User: Which surface of the target does my 73-residue minibinder cover? The target is a bacterial reverse transcriptase domain-containing protein, possibly just one domain of it.

Target: MTKASIDLQDLRRRIYVKAKAEPSWRFWGLYVHVCQMETLRATYEMAKENDGAPGIDGVTFEAIETQGVEALLEQLRGELIGRTYQPLPARRQEIPKDGGKVRVLSIPAIRDRVVEGALKLILEPVFEADFQPGSYG

Starting binder: DEEEFRRQMRMMLRIARHFSRQRAEAGEEDENEIVFEDLPDGIYVAINKKTGRYIEFDEKKMEYRIYPKYKPQ

The two are predicted to dock like this:
């Protein structure tokens, strides 16, 4: 676990405490925190650890690592701040299952997985009534 | 300022709703702890399925409120 991950844990704890204590509180900084490089980097590392297949854009973790992870994250940050970010459609893949059922896989582009992860990290404390410090994956 | 706050919330909720819908279409709803529902008059509700805590977002007024859950786990 990195130092950035620990600082992010503390941020999430503070968001939880404020949301629980003051339900009508307006969180002016939530989007700013979603857009921070520390947040984006943390979710990138989480996505890489799962090492999922590329989405519709065909971009792999290997390609991102070769071209520069920080460059990707800076581009995403710029798009989020500038409000030009638009998620790509996920790649849908139907996989037959036993019993005649079909499982549909929804495989987002890695860049979109980073954004989704950042949103989850910042918004979860707002939704959790019993969020506890140290509850991390 | 107030307008920037509203733009930030709109953007954030729009993105979150997109991902929630994408997972629902893929049959991954059981893996989501939070469900988005549309109500009349541009009102969105985001519900934590396990706790019942929810956020109501009024798109026309660009306002949201957080409601405590009624049943802890």
């Amino acid at each position: 676990m990195t130092k950035a991950s620990i600082d992010l844990q503390d941020l999430r704890r503070r968001i939880y405490v404020k949301a629980k204590a003051e339900p009508s509180w307006r969180f002016w900084g939530l989007y700013v925190h979603v857009c921070q490089m520390e947040t984006l980097r943390a979710t990138y590392e989480m996505a890489k650890e799962n090492d999922g297949a590329p989405g519709i854009d065909g971009v792999t973790f290997e390609a991102i690592e070769t071209q520069g992870v920080e460059a990707l994250l800076e581009q995403l940050r710029g798009e989020l701040i500038g409000r030009t970010y638009q998620p790509l459609p996920a790649r849908r893949q139907e996989i037959p299952k036993d019993g005649g059922k079909v499982r549909v896989l929804s495989i987002p582009a890695i860049r979109d997985r980073v954004v989704e992860g950042a949103l989850k990290l910042i918004l979860e404390p707002v939704f959790e009534a019993d969020f506890q410090p140290g509850s991390y994956g | 300022d107030e307008e920037e706050f509203r733009r930030q919330m709109r953007m954030m909720l729009r993105i979150a709703r997109h991902f929630s819908r994408q997972r629902a279409e893929a049959g991954e709803e059981d893996e989501n702890e939070i469900v988005f529902e549309d109500l009349p008059d541009g009102i969105y509700v985001a519900i934590n399925k396990k706790t019942g805590r929810y956020i109501e977002f009024d798109e026309k007024k660009m306002e949201y409120r957080i409601y405590p859950k009624y049943k802890p786990q």

Reply: It covers a largely helical surface, where target Tyr31, Leu119, Leu123 and Phe127 offer nonpolar contacts, along with loops bearing Arg26, Arg83 and Tyr85. The binder lays its helix across Tyr31 and Leu119 and its strands against Phe127. All structures and binding effects here are computed predictions, not laboratory measurements. Each variant is compared with the template, the best design so far.

User: Is the p.Glu2Tyr, p.Arg23Gly, p.Glu25Asp variant worth synthesizing for tighter binding?

Reply: No, it is predicted to bind worse. In the template, binder Glu2 and Arg23 form salt bridges with target Arg26 and Glu116. Both charges disappear, and glycine may weaken the helix, but the variant has no reliable pose to confirm either explanation.

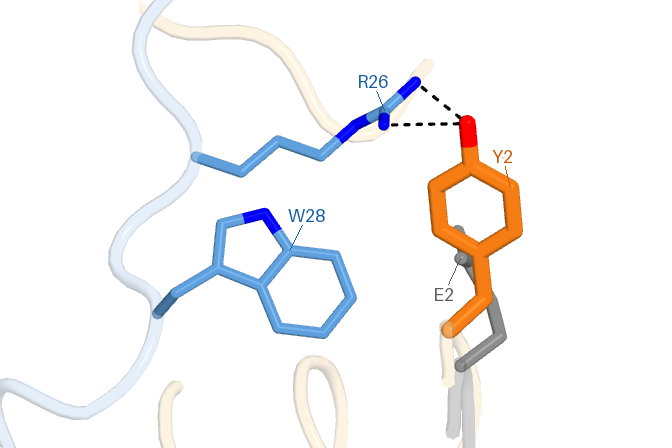
Binder p.Glu2Tyr, old side chain in gray and new in orange, with target Arg26 and Trp28 in blue. Dashes in these pictures mark polar contacts in a single prediction; the text counts only contacts that most of the models share.

User: With p.His18Arg, p.Ala46Ser and p.Lys69Gln, would the complex be more or less stable?

Reply: Less stable, by prediction. Binder His18 originally rests on target Pro87, and binder Ala46 on target Phe127. More polar replacements may suit these nonpolar partners poorly, though the new contacts are too uncertain to read.

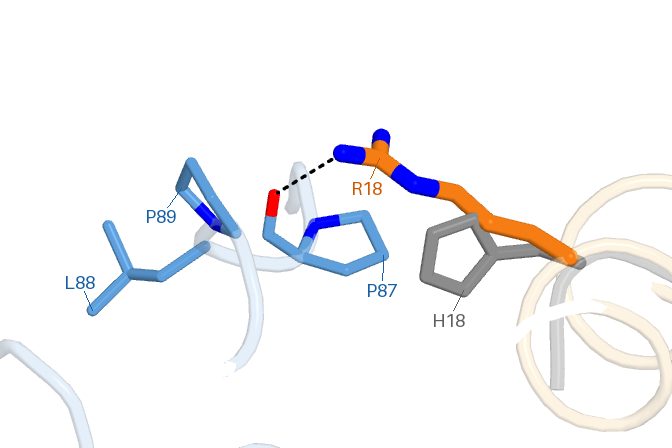
Binder p.His18Arg with target Pro87, Leu88 and Pro89.

User: Should the combination of p.Phe19Leu, p.Ala26Gly and p.Lys69Phe be avoided?

Reply: Yes, predicted binding drops. Binder Phe19 spans target Pro87, Asp112, Glu116 and Leu119, a patch that leucine may cover less fully. Glycine also removes the methyl group that meets target Ser106. Without a dependable pose, the cause stays open.

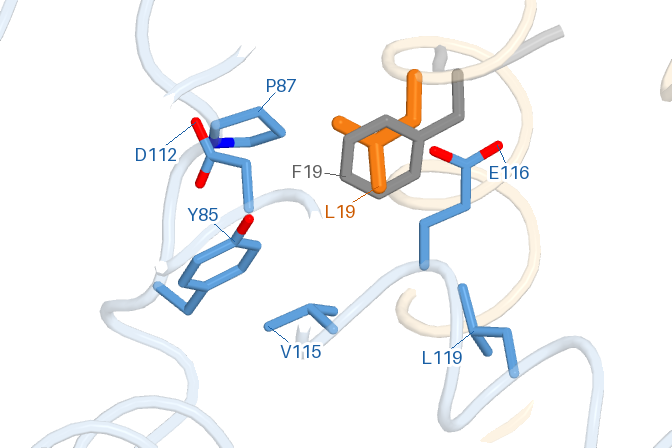
Binder p.Phe19Leu with target Pro87, Asp112, Glu116 and Leu119.

User: Is binding lower or higher after p.Arg14Glu, p.Arg23Tyr and p.Glu25Gln?

Reply: Lower in the prediction, which cannot place the variant with confidence. Binder Arg14 and Glu25 have little contact to lose, so the suspect is Arg23, whose salt bridge to target Glu116 tyrosine cannot reproduce.

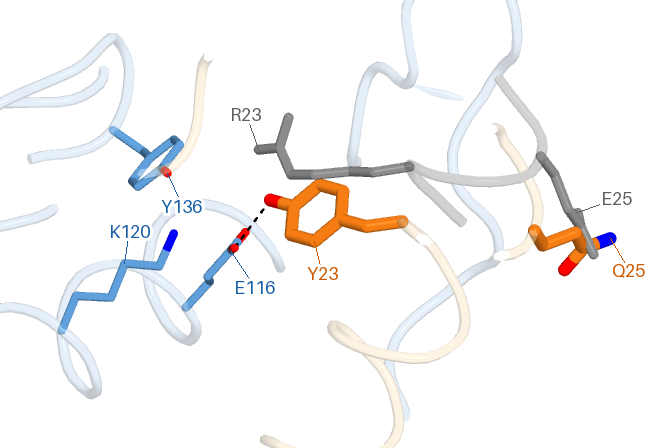
Binder p.Arg23Tyr and p.Glu25Gln with target Glu116, Lys120 and Tyr136.

User: Is a variant with p.Gln8Tyr, p.Met11Val and p.Ala26Ile worth making?

Reply: No, expect weaker binding. Binder Gln8 and Met11 both lie against target Tyr31, and the methionine also reaches target Arg83 and Tyr85. Valine is shorter and less suited to a helix, which may matter, but no trustworthy pose emerges.

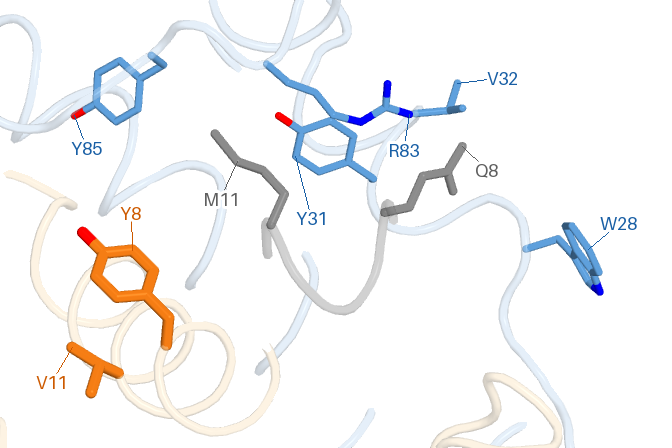
Binder p.Gln8Tyr and p.Met11Val, overlaid on the template's pose, with target Tyr31, Arg83 and Tyr85.

User: Would p.Glu31Ala, p.Asn48Asp and p.Glu63Ile make the complex more or less stable?

Reply: About equally stable, as modelled, so the starting design remains the template. Binder Ala31 gives up a salt bridge to target Arg103, while binder Asp48 and Ile63 settle against target Phe127 and Arg26, previously only grazed. The gains may offset the loss.

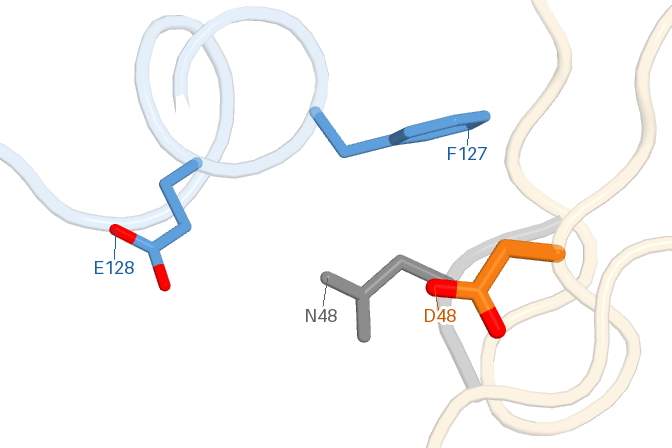
Binder p.Asn48Asp with target Phe127 and Glu128.

User: Should I avoid p.Met11Tyr with p.Met62Leu?

Reply: No, the pair boosts predicted binding and enters the template. Binder Tyr11 keeps methionine's contacts with target Tyr31 and Arg83 and adds a hydrogen bond to the backbone of target Tyr85. Binder position 62 has no consistent contact before or after, so tyrosine, offering both a ring and a hydroxyl, is the likelier contributor, although it is not tested alone.

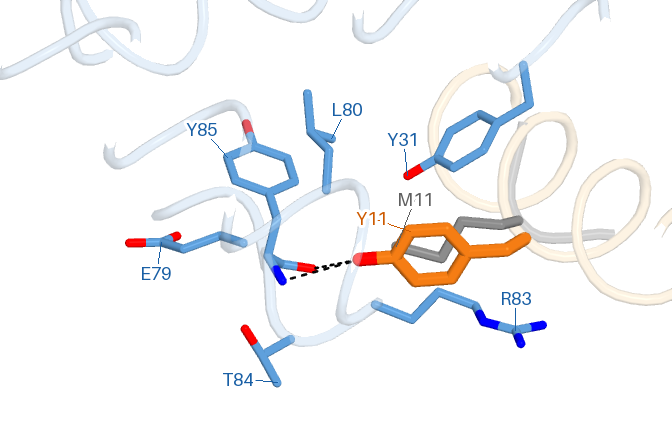
Binder p.Met11Tyr with target Tyr31, Arg83 and Tyr85.

User: After p.Glu2Asp, p.Ala16Gly and p.Ile66Val, is binding lower or higher?

Reply: Higher, by prediction, and all three carry forward. Binder Asp2 retains the salt bridge to target Arg26, binder Val66 sits more closely on target Val126, and binder Gly16 only brushes target Leu119.

Elsewhere, binder Gln22 and Glu28 gain hydrogen bonds to the target backbone at Leu88 and Ser106, while some nonpolar contacts are lost. The smaller side chains may let the binder settle differently.

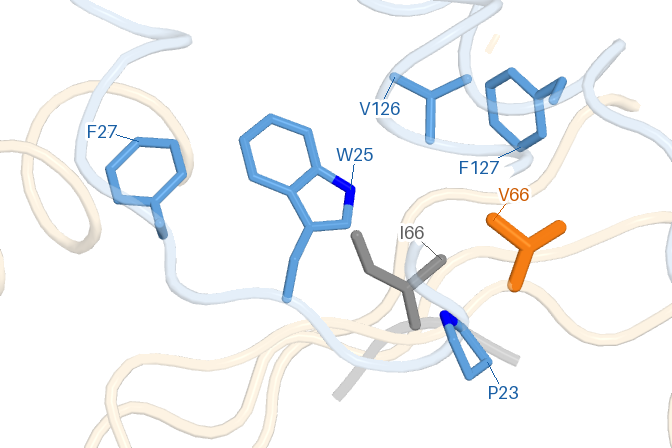
Binder p.Ile66Val with target Pro23, Val126 and Phe127.

User: For tighter binding, is p.Gln8Glu with p.Asn48Gln and p.Glu59Leu worth synthesizing?

Reply: Yes, likely worth it: predicted binding improves, and this becomes the template. Binder positions 8 and 48 still touch target Tyr31 and Phe127, respectively, and position 59 still has no steady partner. The contacts do not explain the gain.

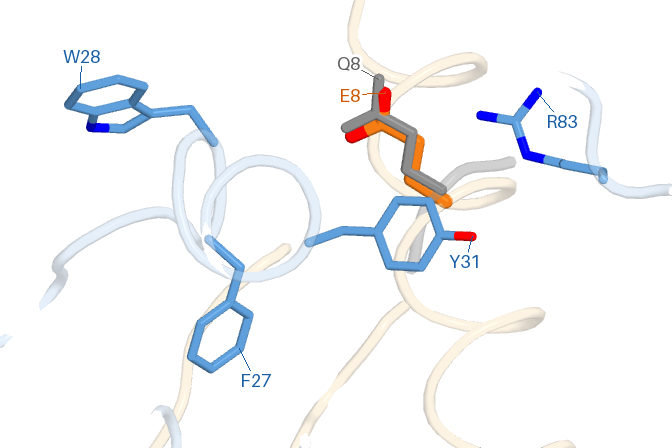
Binder p.Gln8Glu with target Trp28, Tyr31 and Arg83.

User: If p.Arg7Tyr, p.Met12Phe and p.Gln48Ile went in, would the complex be more or less stable?

Reply: Far less stable, according to the prediction. Binder Tyr7 removes a positive charge near target Arg83, and binder Ile48 still meets target Phe127. Binder Phe12 adds target Val34 and Leu123 to methionine's partners, Tyr31 and Leu119. These changes look helpful, but a rigid ring may fit less comfortably than flexible methionine despite touching more.

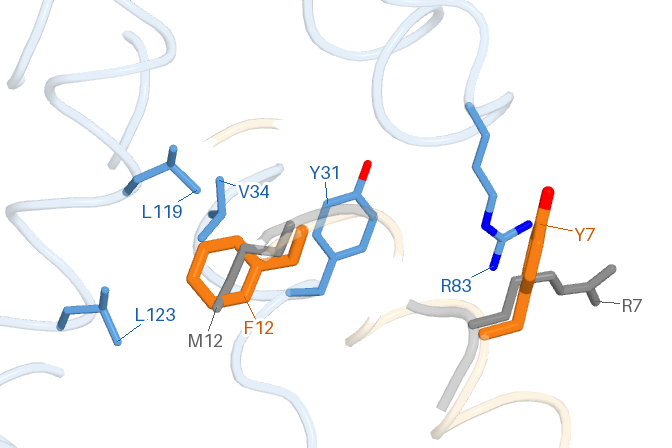
Binder p.Met12Phe and p.Arg7Tyr with target Tyr31, Val34, Arg83, Leu119 and Leu123.

User: Should p.Phe57Ser with p.Leu62Ala and p.Val66Leu be avoided?

Reply: Yes, computed binding drops sharply. Binder Ser57 loses the contact that phenylalanine makes with target Phe27, binder position 66 moves from target Asp130 to Phe127, and the binder shifts on the target. Losing an aromatic support for the strands is a plausible cause.

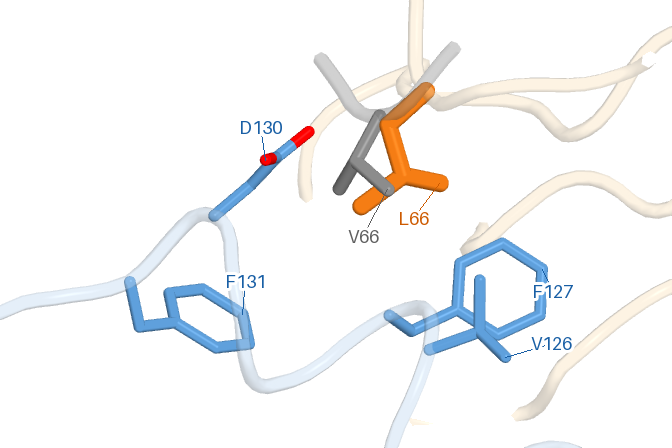
Binder p.Val66Leu with target Val126, Phe127, Asp130 and Phe131.

User: Is binding lower or higher with p.Met12Trp, p.Arg53Leu and p.Phe57Asp?

Reply: Much lower, as predicted. All three alter residues that touch the target: binder Met12 at target Tyr31 and Leu119, binder Arg53 at target Phe127 and Phe131, and binder Phe57 at target Phe27. Tryptophan may crowd its site, and aspartate is a poor partner for a ring face, but the variant's placement is too uncertain to tell.

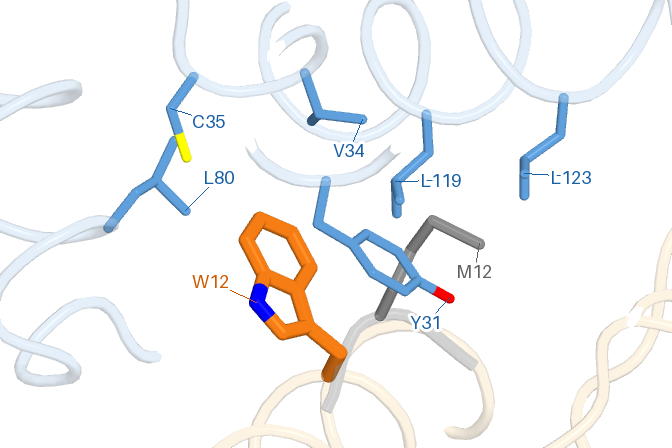
Binder p.Met12Trp with target Tyr31, Val34, Leu80 and Leu119.

User: Is the p.Tyr11Phe, p.Gly52Lys variant worth making?

Reply: Probably not; predicted binding looks unchanged, and the template keeps Tyr11. Binder Phe11 lies against target Tyr31, Arg83 and Tyr85 without the backbone hydrogen bond, while position 52 makes no lasting contact. This suggests that the ring matters more than the hydroxyl.

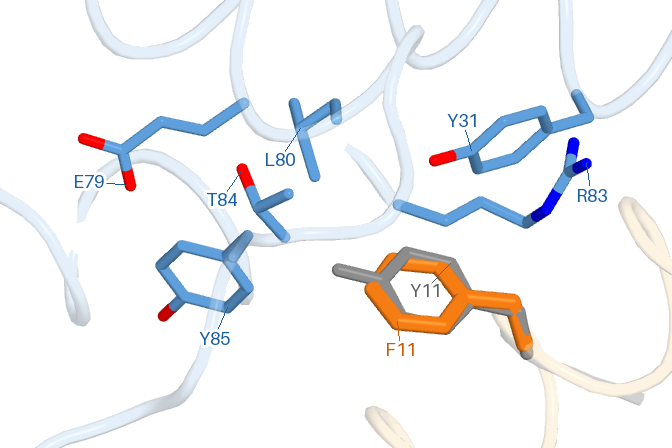
Binder p.Tyr11Phe with target Tyr31, Arg83 and Tyr85.

User: Would the complex be more or less stable with p.Glu8Gln, p.Met12Trp and p.Gln48Ile?

Reply: Much less stable, as computed. Binder positions 8 and 48 keep their partners, but Trp12 trades target Leu119 for Leu80, and binder Tyr11 loses contact with target Tyr31. The bulky indole may be disrupting its neighbor's fit.

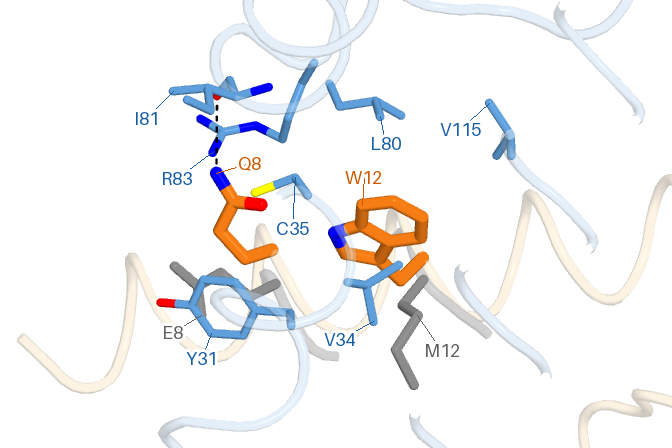
Binder p.Met12Trp and p.Glu8Gln with target Tyr31, Leu80 and Arg83.

User: Should I steer clear of p.Glu4Leu, p.Ala46Val and p.Glu63Met?

Reply: Not necessarily; the set is predicted to be neutral, and the template stands. Binder Leu4 loses the salt bridge to target Arg83, binder Val46 makes fuller contact with target Phe127, and binder position 63 stays marginal. Either that bridge adds little or new packing compensates.

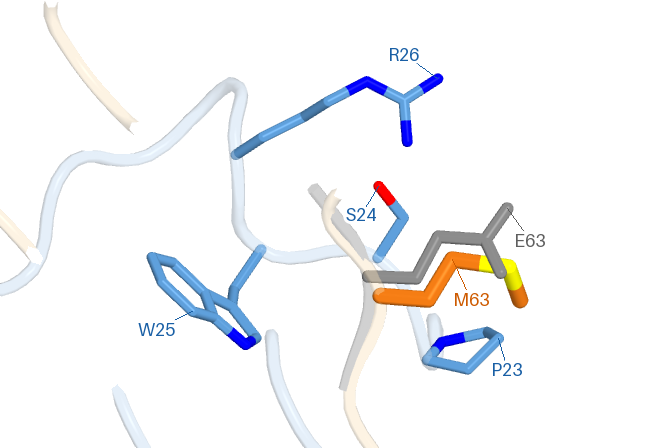
Binder p.Glu63Met with target Ser24, Trp25 and Arg26.

User: Do p.Glu8Asp, p.Arg65Lys and p.Val66Ser leave binding lower or higher?

Reply: Neither; modelled binding is essentially the same, so none is kept. Binder Asp8 adds a salt bridge to target Arg83, binder Ser66 adds a hydrogen bond to target Asp130, and binder position 65 has no regular partner. Such polar bonds may only repay the cost of displacing water.

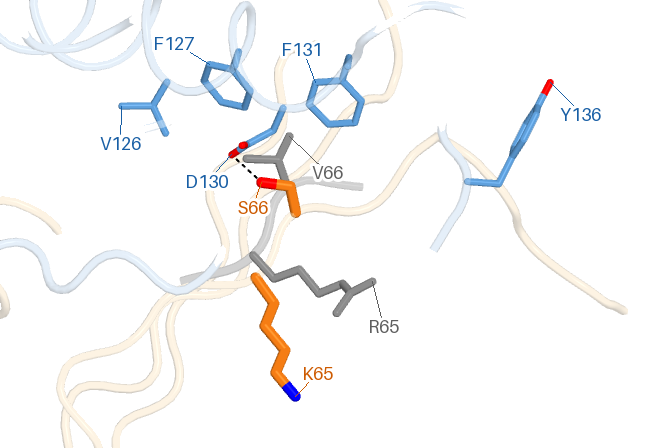
Binder p.Val66Ser and p.Arg65Lys with target Val126, Phe127 and Asp130.

User: Is p.Arg7Tyr with p.Phe19Lys worth synthesizing?

Reply: No, it is expected to bind worse. Binder Tyr7 rests on target Arg83 in place of a like charge. Binder Lys19 keeps target Glu116 but loses Pro87 and Asp112, and forms no salt bridge. Despite its acidic residues, this patch seems to prefer a broad ring.

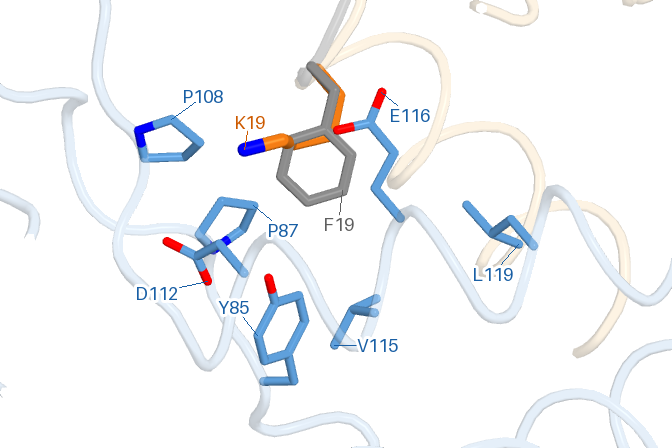
Binder p.Phe19Lys with target Pro87, Asp112 and Glu116.

User: With p.Phe19Gln, p.Arg53Met and p.Tyr54Phe, is the complex more or less stable?

Reply: Less stable, in the prediction. Binder Gln19 hydrogen-bonds to the backbone of target Asp112 but loses target Pro87. Binder Met53 keeps target Phe127 and exchanges Phe131 for Asp130, while binder position 54 stays peripheral. The missing ring at 19 would fit the leucine and lysine results, though position 53 may contribute.

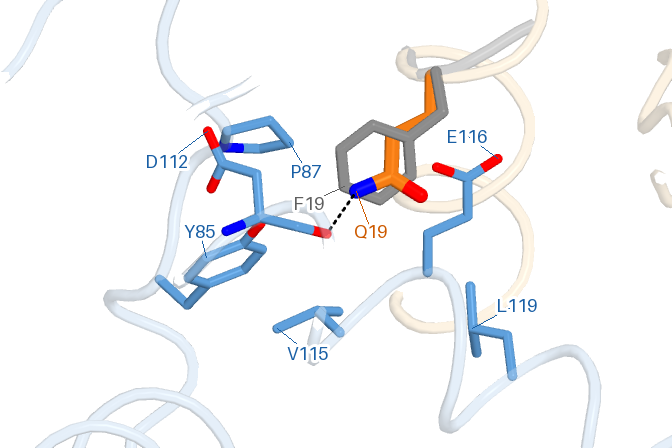
Binder p.Phe19Gln with target Pro87, Asp112 and Glu116.

User: Should p.Met12Phe with p.Gln48Leu be avoided?

Reply: Yes, predicted binding falls. Binder Phe12 again adds contacts with target Val34 and Leu123, and binder Leu48 stays on target Phe127. The ring may fit awkwardly, but both Phe12 variants also replace Gln48, so the effects cannot be separated.

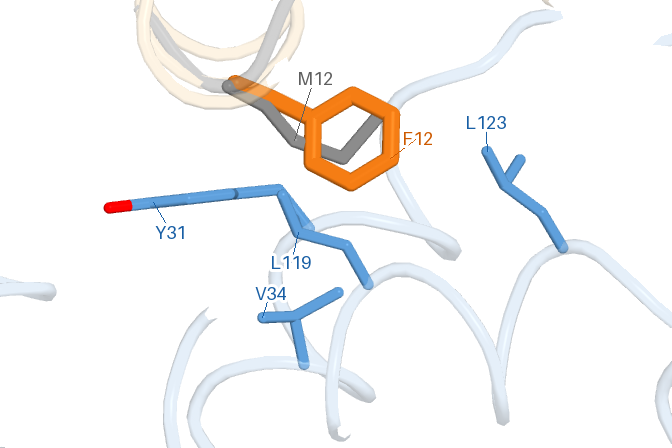
Binder p.Met12Phe with target Tyr31, Val34, Leu119 and Leu123.

User: Which design is best overall?

Reply: The template carrying p.Glu2Asp, p.Gln8Glu, p.Met11Tyr, p.Ala16Gly, p.Asn48Gln, p.Glu59Leu, p.Met62Leu and p.Ile66Val. It is predicted to bind far better than the start, with a confidently modelled interface.

Final binder: DDEEFRREMRYMLRIGRHFSRQRAEAGEEDENEIVFEDLPDGIYVAIQKKTGRYIEFDLKKLEYRVYPKYKPQ

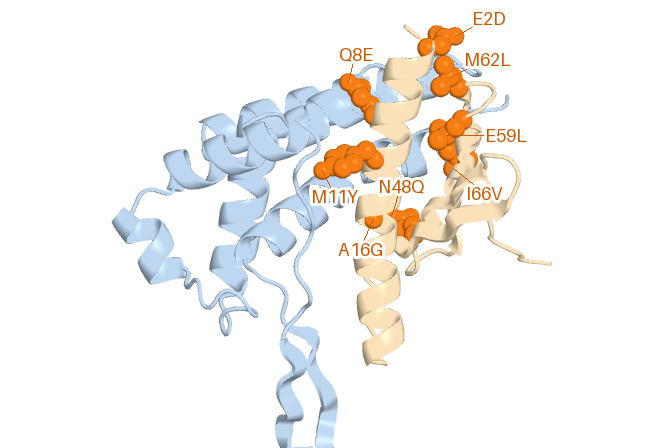
The final complex, with the target pale blue, the binder pale orange and side chains that differ from the start as orange spheres.

User: What does this target want from a binder?

Reply: Along the binder's helix, the predictions favor an aromatic ring at 11 against target Tyr31, Arg83 and Tyr85, flexible methionine at 12 against target Tyr31 and Leu119, and phenylalanine at 19 across target Pro87, Asp112 and Glu116. The favored designs also keep an acidic residue at 2 for target Arg26 and arginine at 23 for target Glu116.

On the strands, the predictions favor binder Phe57 against target Phe27, with binder Gln48 and Arg53 against target Phe127. Binder positions 4, 8 and 66 appear more tolerant.

They disfavor aromatic bulk at 12, losing the ring at 19, and small polar residues at 57, although each lesson comes from substitutions made in combination. Fit seems to count for more than extra contacts or polar bonds.